The binder covers a mostly helical surface of a plasmid stabilization protein from Bacteroidota. Hydrophobic side chains lie there among asparagines, aspartates and a lysine, and a neighbouring strand supplies a tryptophan.

Target sequence: MSFVVKWTTEAKFTLNQNLDYLSKEWDVLTINNFLDRIDEVVNSIQQNPKLYPVYRKSDQVYKCVINKHITLFYRVSKSANRIDLITFWNTHQDPESLKI

Starting nanobody: EVQLLESGGGLVQPGGSLRLSCAASGFISPLSFMSWVRQAPGKGPEWVSGILVIGDKKYYADSVQGRFTISRDNSKNTLYLQMNSLRAEDTAVYYCARARYVIGIGRGRVSGILSRGQGTLVTVSS

Folding the sequences together gives this model.
Amino acid sequence: MSFVVKWTTEAKFTLNQNLDYLSKEWDVLTINNFLDRIDEVVNSIQQNPKLYPVYRKSDQVYKCVINKHITLFYRVSKSANRIDLITFWNTHQDPESLKI
Amino acid sequence: EVQLLESGGGLVQPGGSLRLSCAASGFISPLSFMSWVRQAPGKGPEWVSGILVIGDKKYYADSVQGRFTISRDNSKNTLYLQMNSLRAEDTAVYYCARARYVIGIGRGRVSGILSRGQGTLVTVSS
Repeated sequence: MSFVVKWTTEAKFTLNQNLDYLSKEWDVLTINNFLDRIDEVVNSIQQNPKLYPVYRKSDQVYKCVINKHITLFYRVSKSANRIDLITFWNTHQDPESLKI
Repeated sequence: EVQLLESGGGLVQPGGSLRLSCAASGFISPLSFMSWVRQAPGKGPEWVSGILVIGDKKYYADSVQGRFTISRDNSKNTLYLQMNSLRAEDTAVYYCARARYVIGIGRGRVSGILSRGQGTLVTVSS
């Protein structure tokens, strides 16, 4: 019994922003490895939503480091059997700008 | 399983236009890279164009840049290739492919194809 994954508008937007940034500097192989890593993470949290460290326990937000530049924040709603991908946050941004 | 069905091929004169369609059945992940790959008689497969489903990021081989346009209709789960200013060297069987690797942005090589259709023949001849 797997959780349903919801890609929020913010998660889609930030992923595309990061891809735009990376595509200026990265070759095709590096981009594909990045996308493969995200697929792997999403599949893993569907099977075990609490696999990665908790970020905020009060509303069940977790974080997963995708690579040295990008962290995925996601929320687990056990009652709805749903995982909300919240944002792909770039670590070069001001930490105070993170709004979850 | 994802099944892909290409259509829209045919015989066209040099300088003409043709629009290819690829209907996908089944789930397409937002992280899928959808591509058009072609194979001319007696040659190996050549990547033509691709699109990353999430965010509609589009890529073209140098040989088709400015002449071909890739697009996607999410509501119909369909990939398109608009081919303009066709040349004899564009003659090939065109395949729709789901792939993880984008080899051949400007280099013409293909790897990492996860699934593809049976292809649709495009012939550019007088």

Numbering runs sequentially along each chain, rather than by an antibody scheme. Every structure and binding outcome here is computed, with nothing measured. Each mutant alters the working design, the best nanobody so far, and is compared with it.

Problem: Binder I103, in the CDR3 loop, has no stable target contact. Characterise the effect of I103L on binding.

Solution: Neutral: predicted binding is essentially unaltered. Leucine only grazes target V28, probably too lightly to matter, and I103 stays.

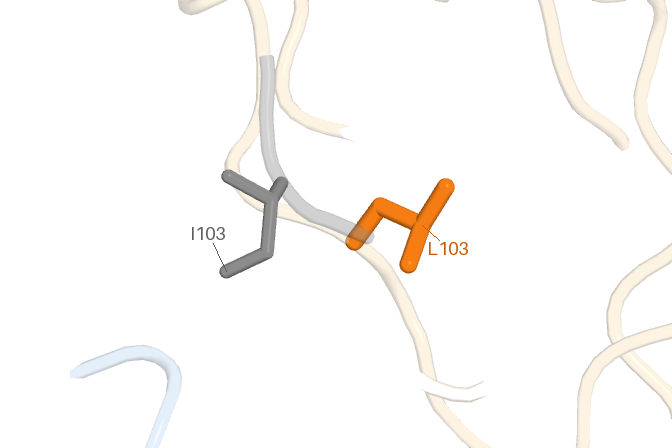
I103L with the old binder laid onto the new pose, old side chain gray and new orange; target residues, blue elsewhere, are too distant to draw. Each close-up shows one of several predicted models, with close polar atoms joined by dashes; the description keeps to bonds found in a majority of the models.

Problem: I54, in CDR2, rests against target W7, K12 and L15. Does I54F make the nanobody a weaker binder?

Solution: Yes, it is predicted to be weaker, with no reliable pose. The rigid ring may be too bulky here. I54 stays.

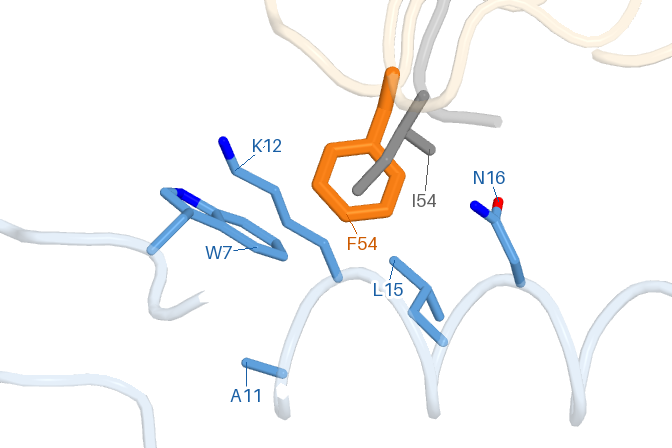
I54F beside target W7, K12 and L15.

Problem: V102, in CDR3, leans on target V28. Say what V102H does to the interaction.

Solution: Nothing notable; the modelled interaction holds. Histidine gives up that packing and just brushes target N32, suggesting valine contributes little. The mutation is not kept.

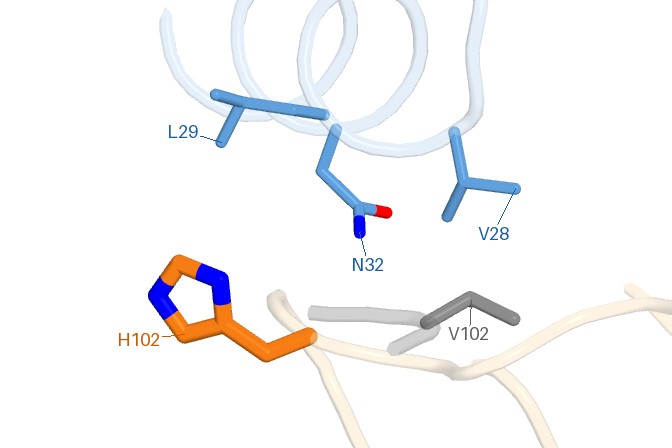
V102H near target V28, L29 and N32.

Problem: L31, in CDR1, nestles against target W7, I38 and D39. Explain whether L31W gains or loses affinity.

Solution: It loses predicted affinity and is dropped. Its pose is uncertain, but tryptophan plausibly overfills the space leucine occupies.

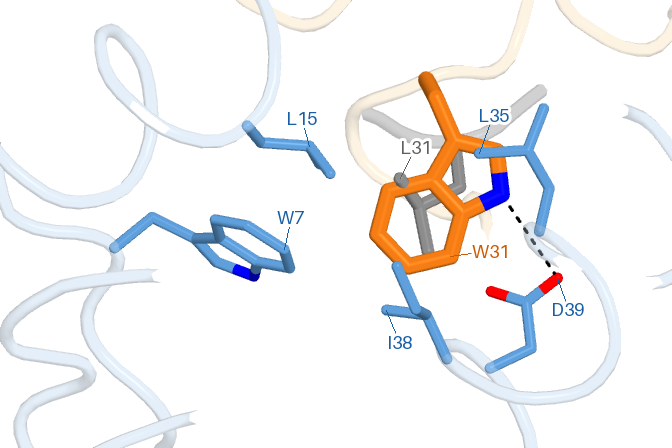
L31W among target W7, I38 and D39.

Problem: Binder F33, in CDR1, lacks a steady contact, while K57 forms a salt bridge with target D20. R100 pairs with target D36 and D39, and V102 touches target V28. Is a mutant combining F33L, K57Y, R100K and V102A expected to keep, gain or lose binding?

Solution: It is likely to lose binding and is discarded. With simultaneous mutations and no dependable pose, no single change can be blamed.

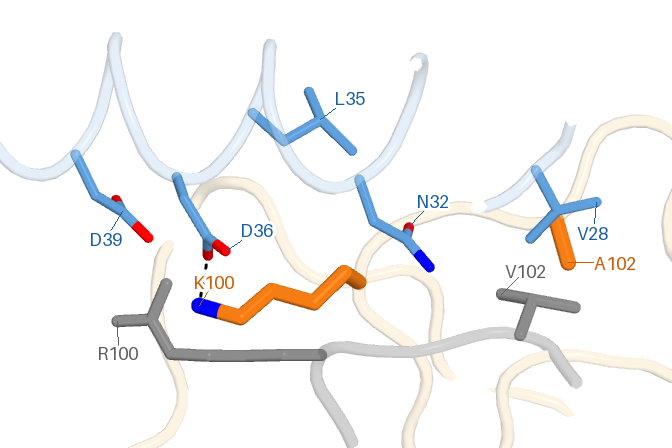
R100K and V102A with target V28, D36 and D39.

Problem: Binder I54 lies against target W7, K12 and L15. Characterise the effect of I54E.

Solution: Unfavourable: computed binding suffers, and the pose is unresolved. Burying a charge beside hydrophobic residues probably costs more than the nearby lysine could repay. I54 stays.

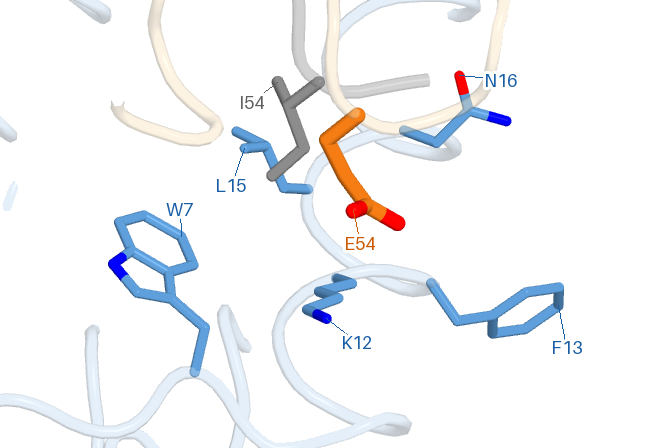
I54E facing target W7, K12 and L15.

Problem: Binder L31 contacts target W7, I38 and D39. Does L31H weaken binding?

Solution: Yes, in the prediction, which cannot place this mutant confidently. L31 stays. Both histidine and tryptophan fare worse, so the site seems to prefer an aliphatic side chain.

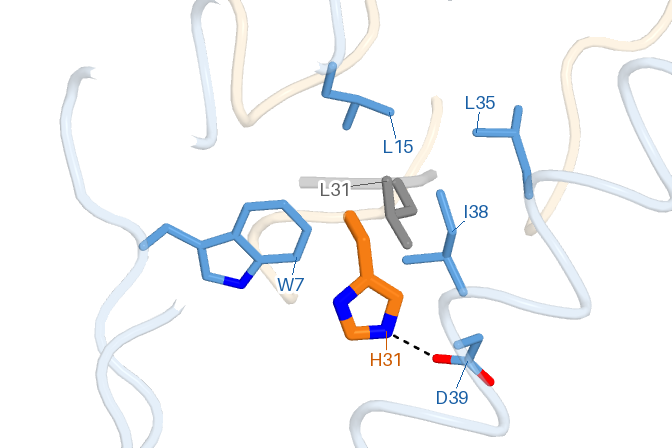
L31H beside target W7, I38 and D39.

Problem: Binder P30 (CDR1), L31 and I54 all touch target W7, while R100 pairs with target D36 and D39. Say what P30L, L31W, I54D and R100Q together do to the interaction.

Solution: They loosen the modelled interaction, leave no trustworthy pose and are dropped. L31W is unfavourable alone; the other effects cannot be separated.

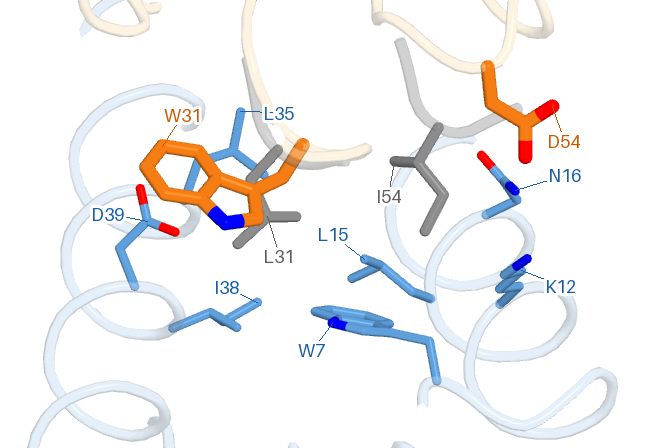
L31W and I54D, laid onto the earlier design's pose, near target W7, L15 and I38.

Problem: I105, in CDR3, sits against target V28. Explain whether I105T gains or loses affinity.

Solution: Neither; predicted affinity is about the same. Threonine makes no lasting contact, so this packing appears dispensable. The working design is unchanged.

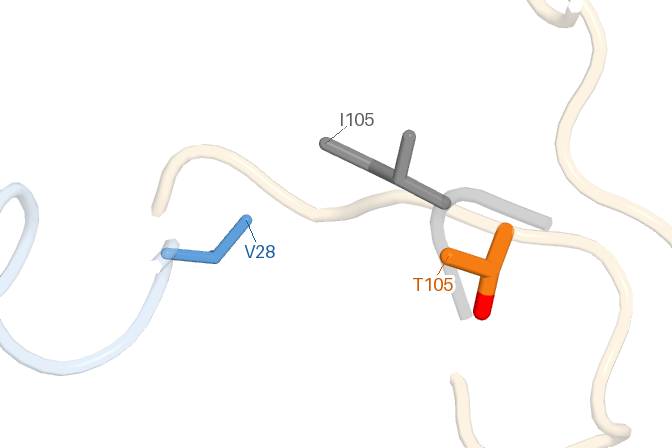
I105T near target V28.

Problem: K57, in CDR2, forms a salt bridge with target D20. Should we expect K57T to keep, gain or lose binding?

Solution: It is likely to keep it. Threonine merely skims target N16. The bridge may be worth little because water competes for both charges. K57 stays.

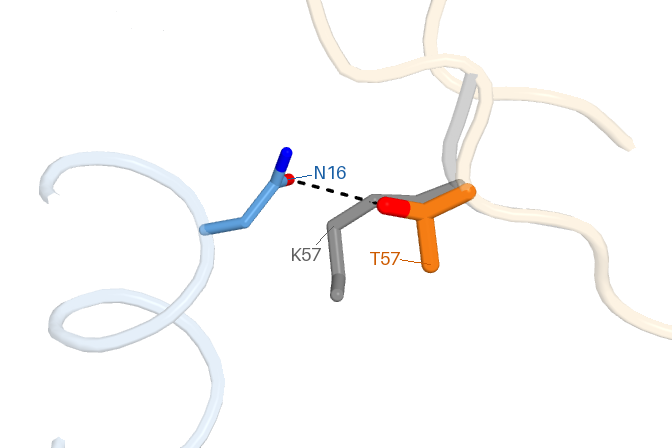
K57T near target N16, with the old binder laid onto the new pose.

Problem: Binder I54 touches target W7, K12 and L15, and neighbouring G55 grazes target N16. V102 meets target V28, while I103 has no steady partner. Characterise the combined effect of I54V, G55S, V102Y and I103K.

Solution: Strongly favourable: predicted binding improves greatly, and this becomes the working design. V54 retains only target W7. S55 hydrogen-bonds to target N16 through backbone and side chain. Y102 packs against target V28 and I31, with a backbone hydrogen bond to N32, while K103 remains free. Binder F33 now meets target L35, and K57 meets target N16. The new bonds and packing plausibly help, though no mutation is isolated.

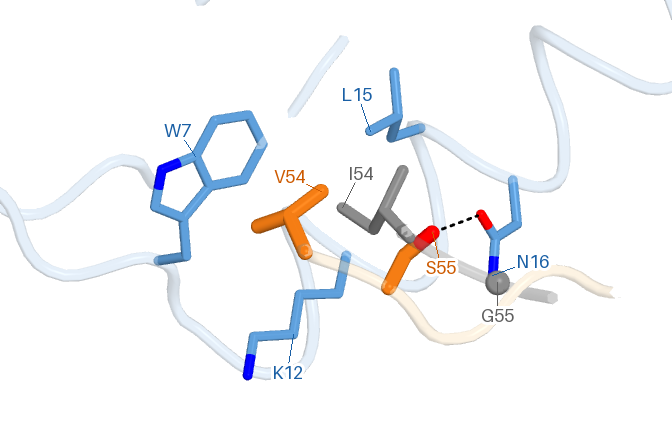
I54V and G55S with target W7, K12, L15 and N16.

Problem: Binder K57 now touches target N16 and pairs with D20. Does K57Y make a weaker binder?

Solution: No, a stronger one is predicted, and it is carried forward. Tyrosine lies across target N16, L19 and D20, hydrogen-bonding to D20. Its ring probably covers the helix better than lysine or threonine. Its earlier appearance in an unfavourable combination was thus a poor guide to its effect here.

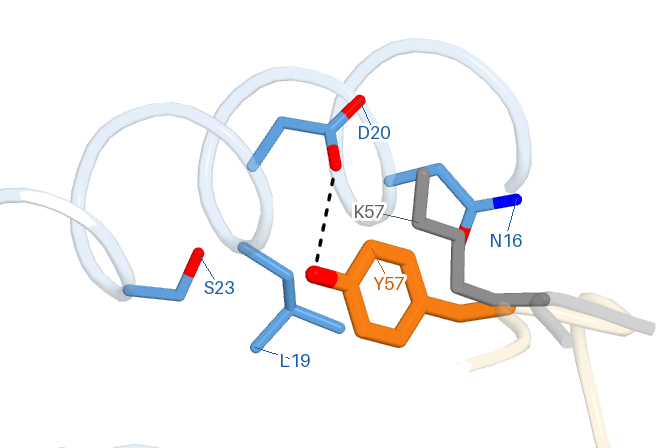
K57Y along target N16, L19, D20 and S23.

Problem: A99, in CDR3, makes no stable target contact. Explain whether A99T gains or loses affinity.

Solution: It gains predicted affinity and joins the working design. Threonine has no steady contact either, and binder Y57 loses its hydrogen bond to target D20, so the contacts do not explain the gain.

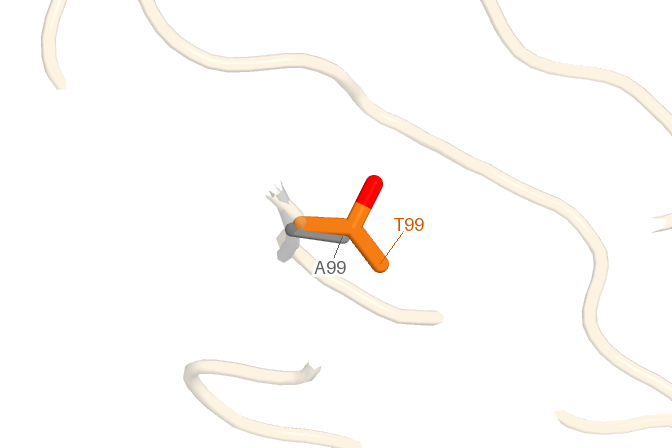
A99T, with no target residue close enough to draw.

Problem: Binder S55 touches target K12 and bonds to N16. Y57 covers target N16, L19 and D20 and now bonds to S23. Y101 and Y102, in CDR3, both touch target V28, with Y101 now the one meeting target I31 and N32. Say what S55T, Y57R, Y101L and Y102V together do to the interaction.

Solution: They greatly loosen the modelled interaction and are discarded. T55 adds packing but loses the backbone bond to target N16. R57 forms a salt bridge with target D20 but loses the S23 bond. L101 preserves its contacts, V102 scarcely reaches target V28, and binder S29 gains a hydrogen bond to target D39. The lost bonds and aromatic surface may outweigh the gains, but individual blame is unclear.

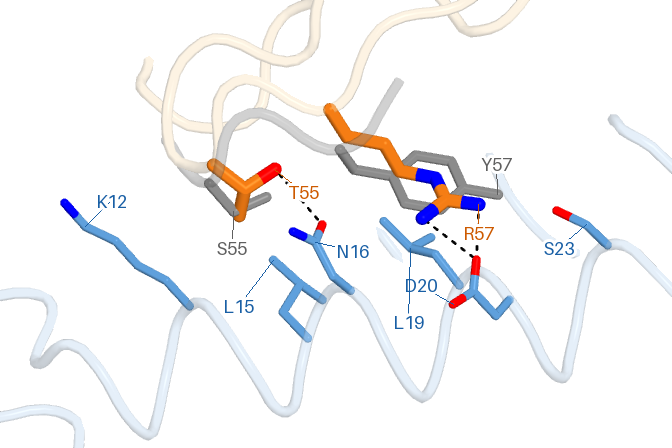
Y57R and S55T with target K12, N16, D20 and S23.

Problem: Binder V54 rests on target W7. Is V54I expected to keep, gain or lose binding?

Solution: A large loss is likely, so V54 stays. Isoleucine adds contact with target K12, and binder Y57 regains its bond to target D20, so the contacts offer no clear explanation. Perhaps this loop now fits best with the smaller side chain.

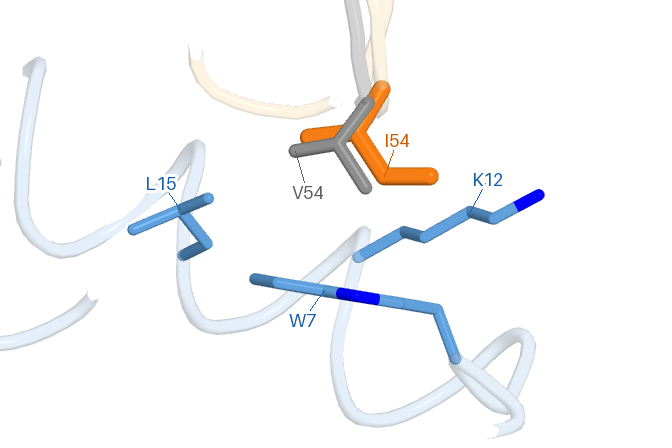
V54I beside target W7, K12 and L15.

Problem: D56, in CDR2, only brushes target N16. Characterise the effect of D56T.

Solution: Unfavourable: computed binding suffers badly, and D56 stays. Threonine brushes the same residue, but binder S55 loses its packing on target K12 and its backbone bond to N16, while F33 parts from target L35. Aspartate may hold the loop in shape.

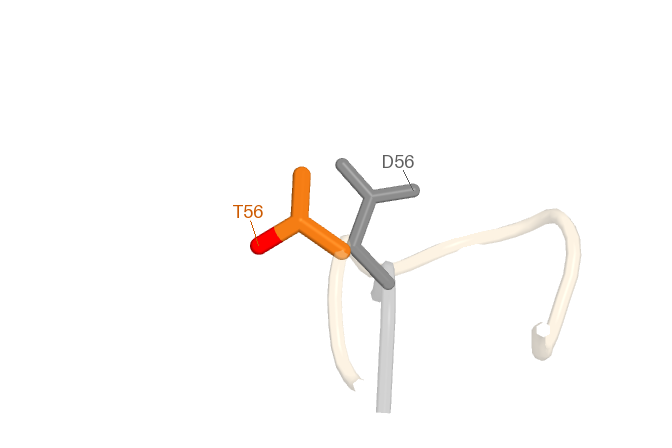
D56T, with no target residue near enough to show.

Problem: Binder S55 touches target K12 and bonds to N16 through backbone and side chain. Does S55N make a weaker binder?

Solution: Yes, a far weaker one is predicted, so S55 stays. Asparagine bonds to the backbone of target K12, and binder Y57 bonds to target D20 again. Neither seems to compensate for the lost bonds to target N16.

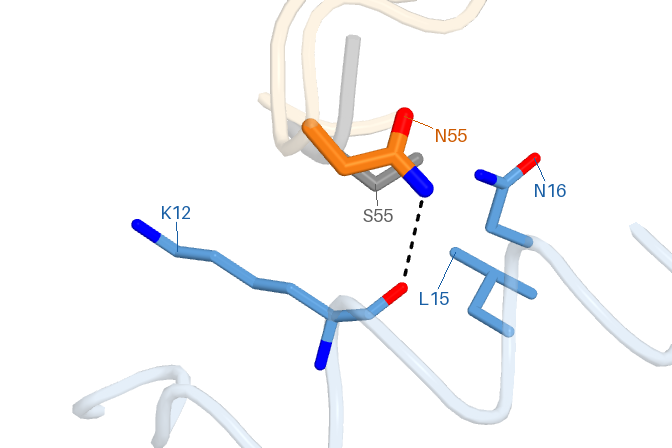
S55N near target K12, L15 and N16.

Problem: Start again from S55, with its contacts to target K12 and N16. Explain whether S55Y gains or loses affinity.

Solution: Predicted affinity falls sharply, and the mutant is dropped. Tyrosine packs against target K12, F13 and N16 without serine's hydrogen bonds. Binder V54 gains target K12, but Y57 loses packing on target L19 and D20, and Y101 leaves target V28. The large ring probably shifts the binder.

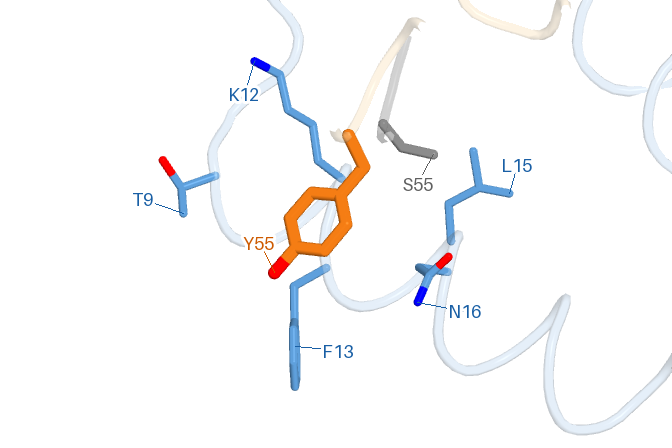
S55Y among target K12, F13 and N16.

The best design overall carries I54V, G55S, K57Y, A99T, V102Y and I103K. It is predicted to bind far better than the start, with a confidently modelled interface.

Final nanobody: EVQLLESGGGLVQPGGSLRLSCAASGFISPLSFMSWVRQAPGKGPEWVSGILVVSDYKYYADSVQGRFTISRDNSKNTLYLQMNSLRAEDTAVYYCARTRYYKGIGRGRVSGILSRGQGTLVTVSS

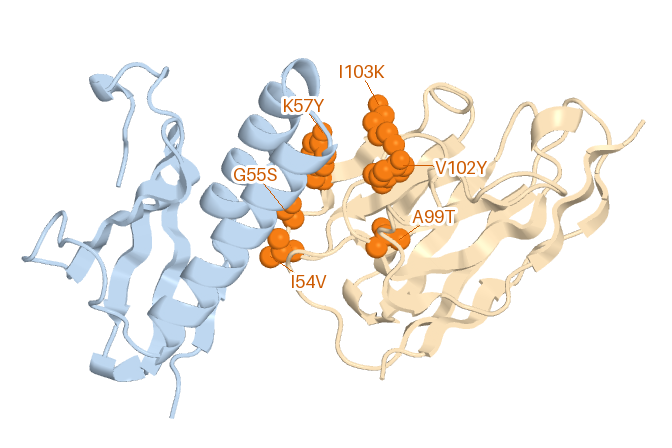
The final complex, target pale blue and binder pale orange, with side chains that differ from the start as orange spheres.

For this target, the predictions favour modestly sized aliphatic side chains around its W7: leucine at binder position 31 and valine at 54, with F33 against target L35. They favour a small hydrogen-bonding serine at 55 facing target N16, and tyrosine at 57 spanning target N16 to S23. In CDR3, R100 pairs with target D36, while Y101 and Y102 cover the patch around target V28, although their separate contributions remain untested. Binder D56 and T99 are preferred despite little direct contact.

The predictions argue against rings at 31 or 54, negative charge at 54, and enlarging 55. An extra contact is a poor trade if it disturbs the hydrogen bonds to target N16.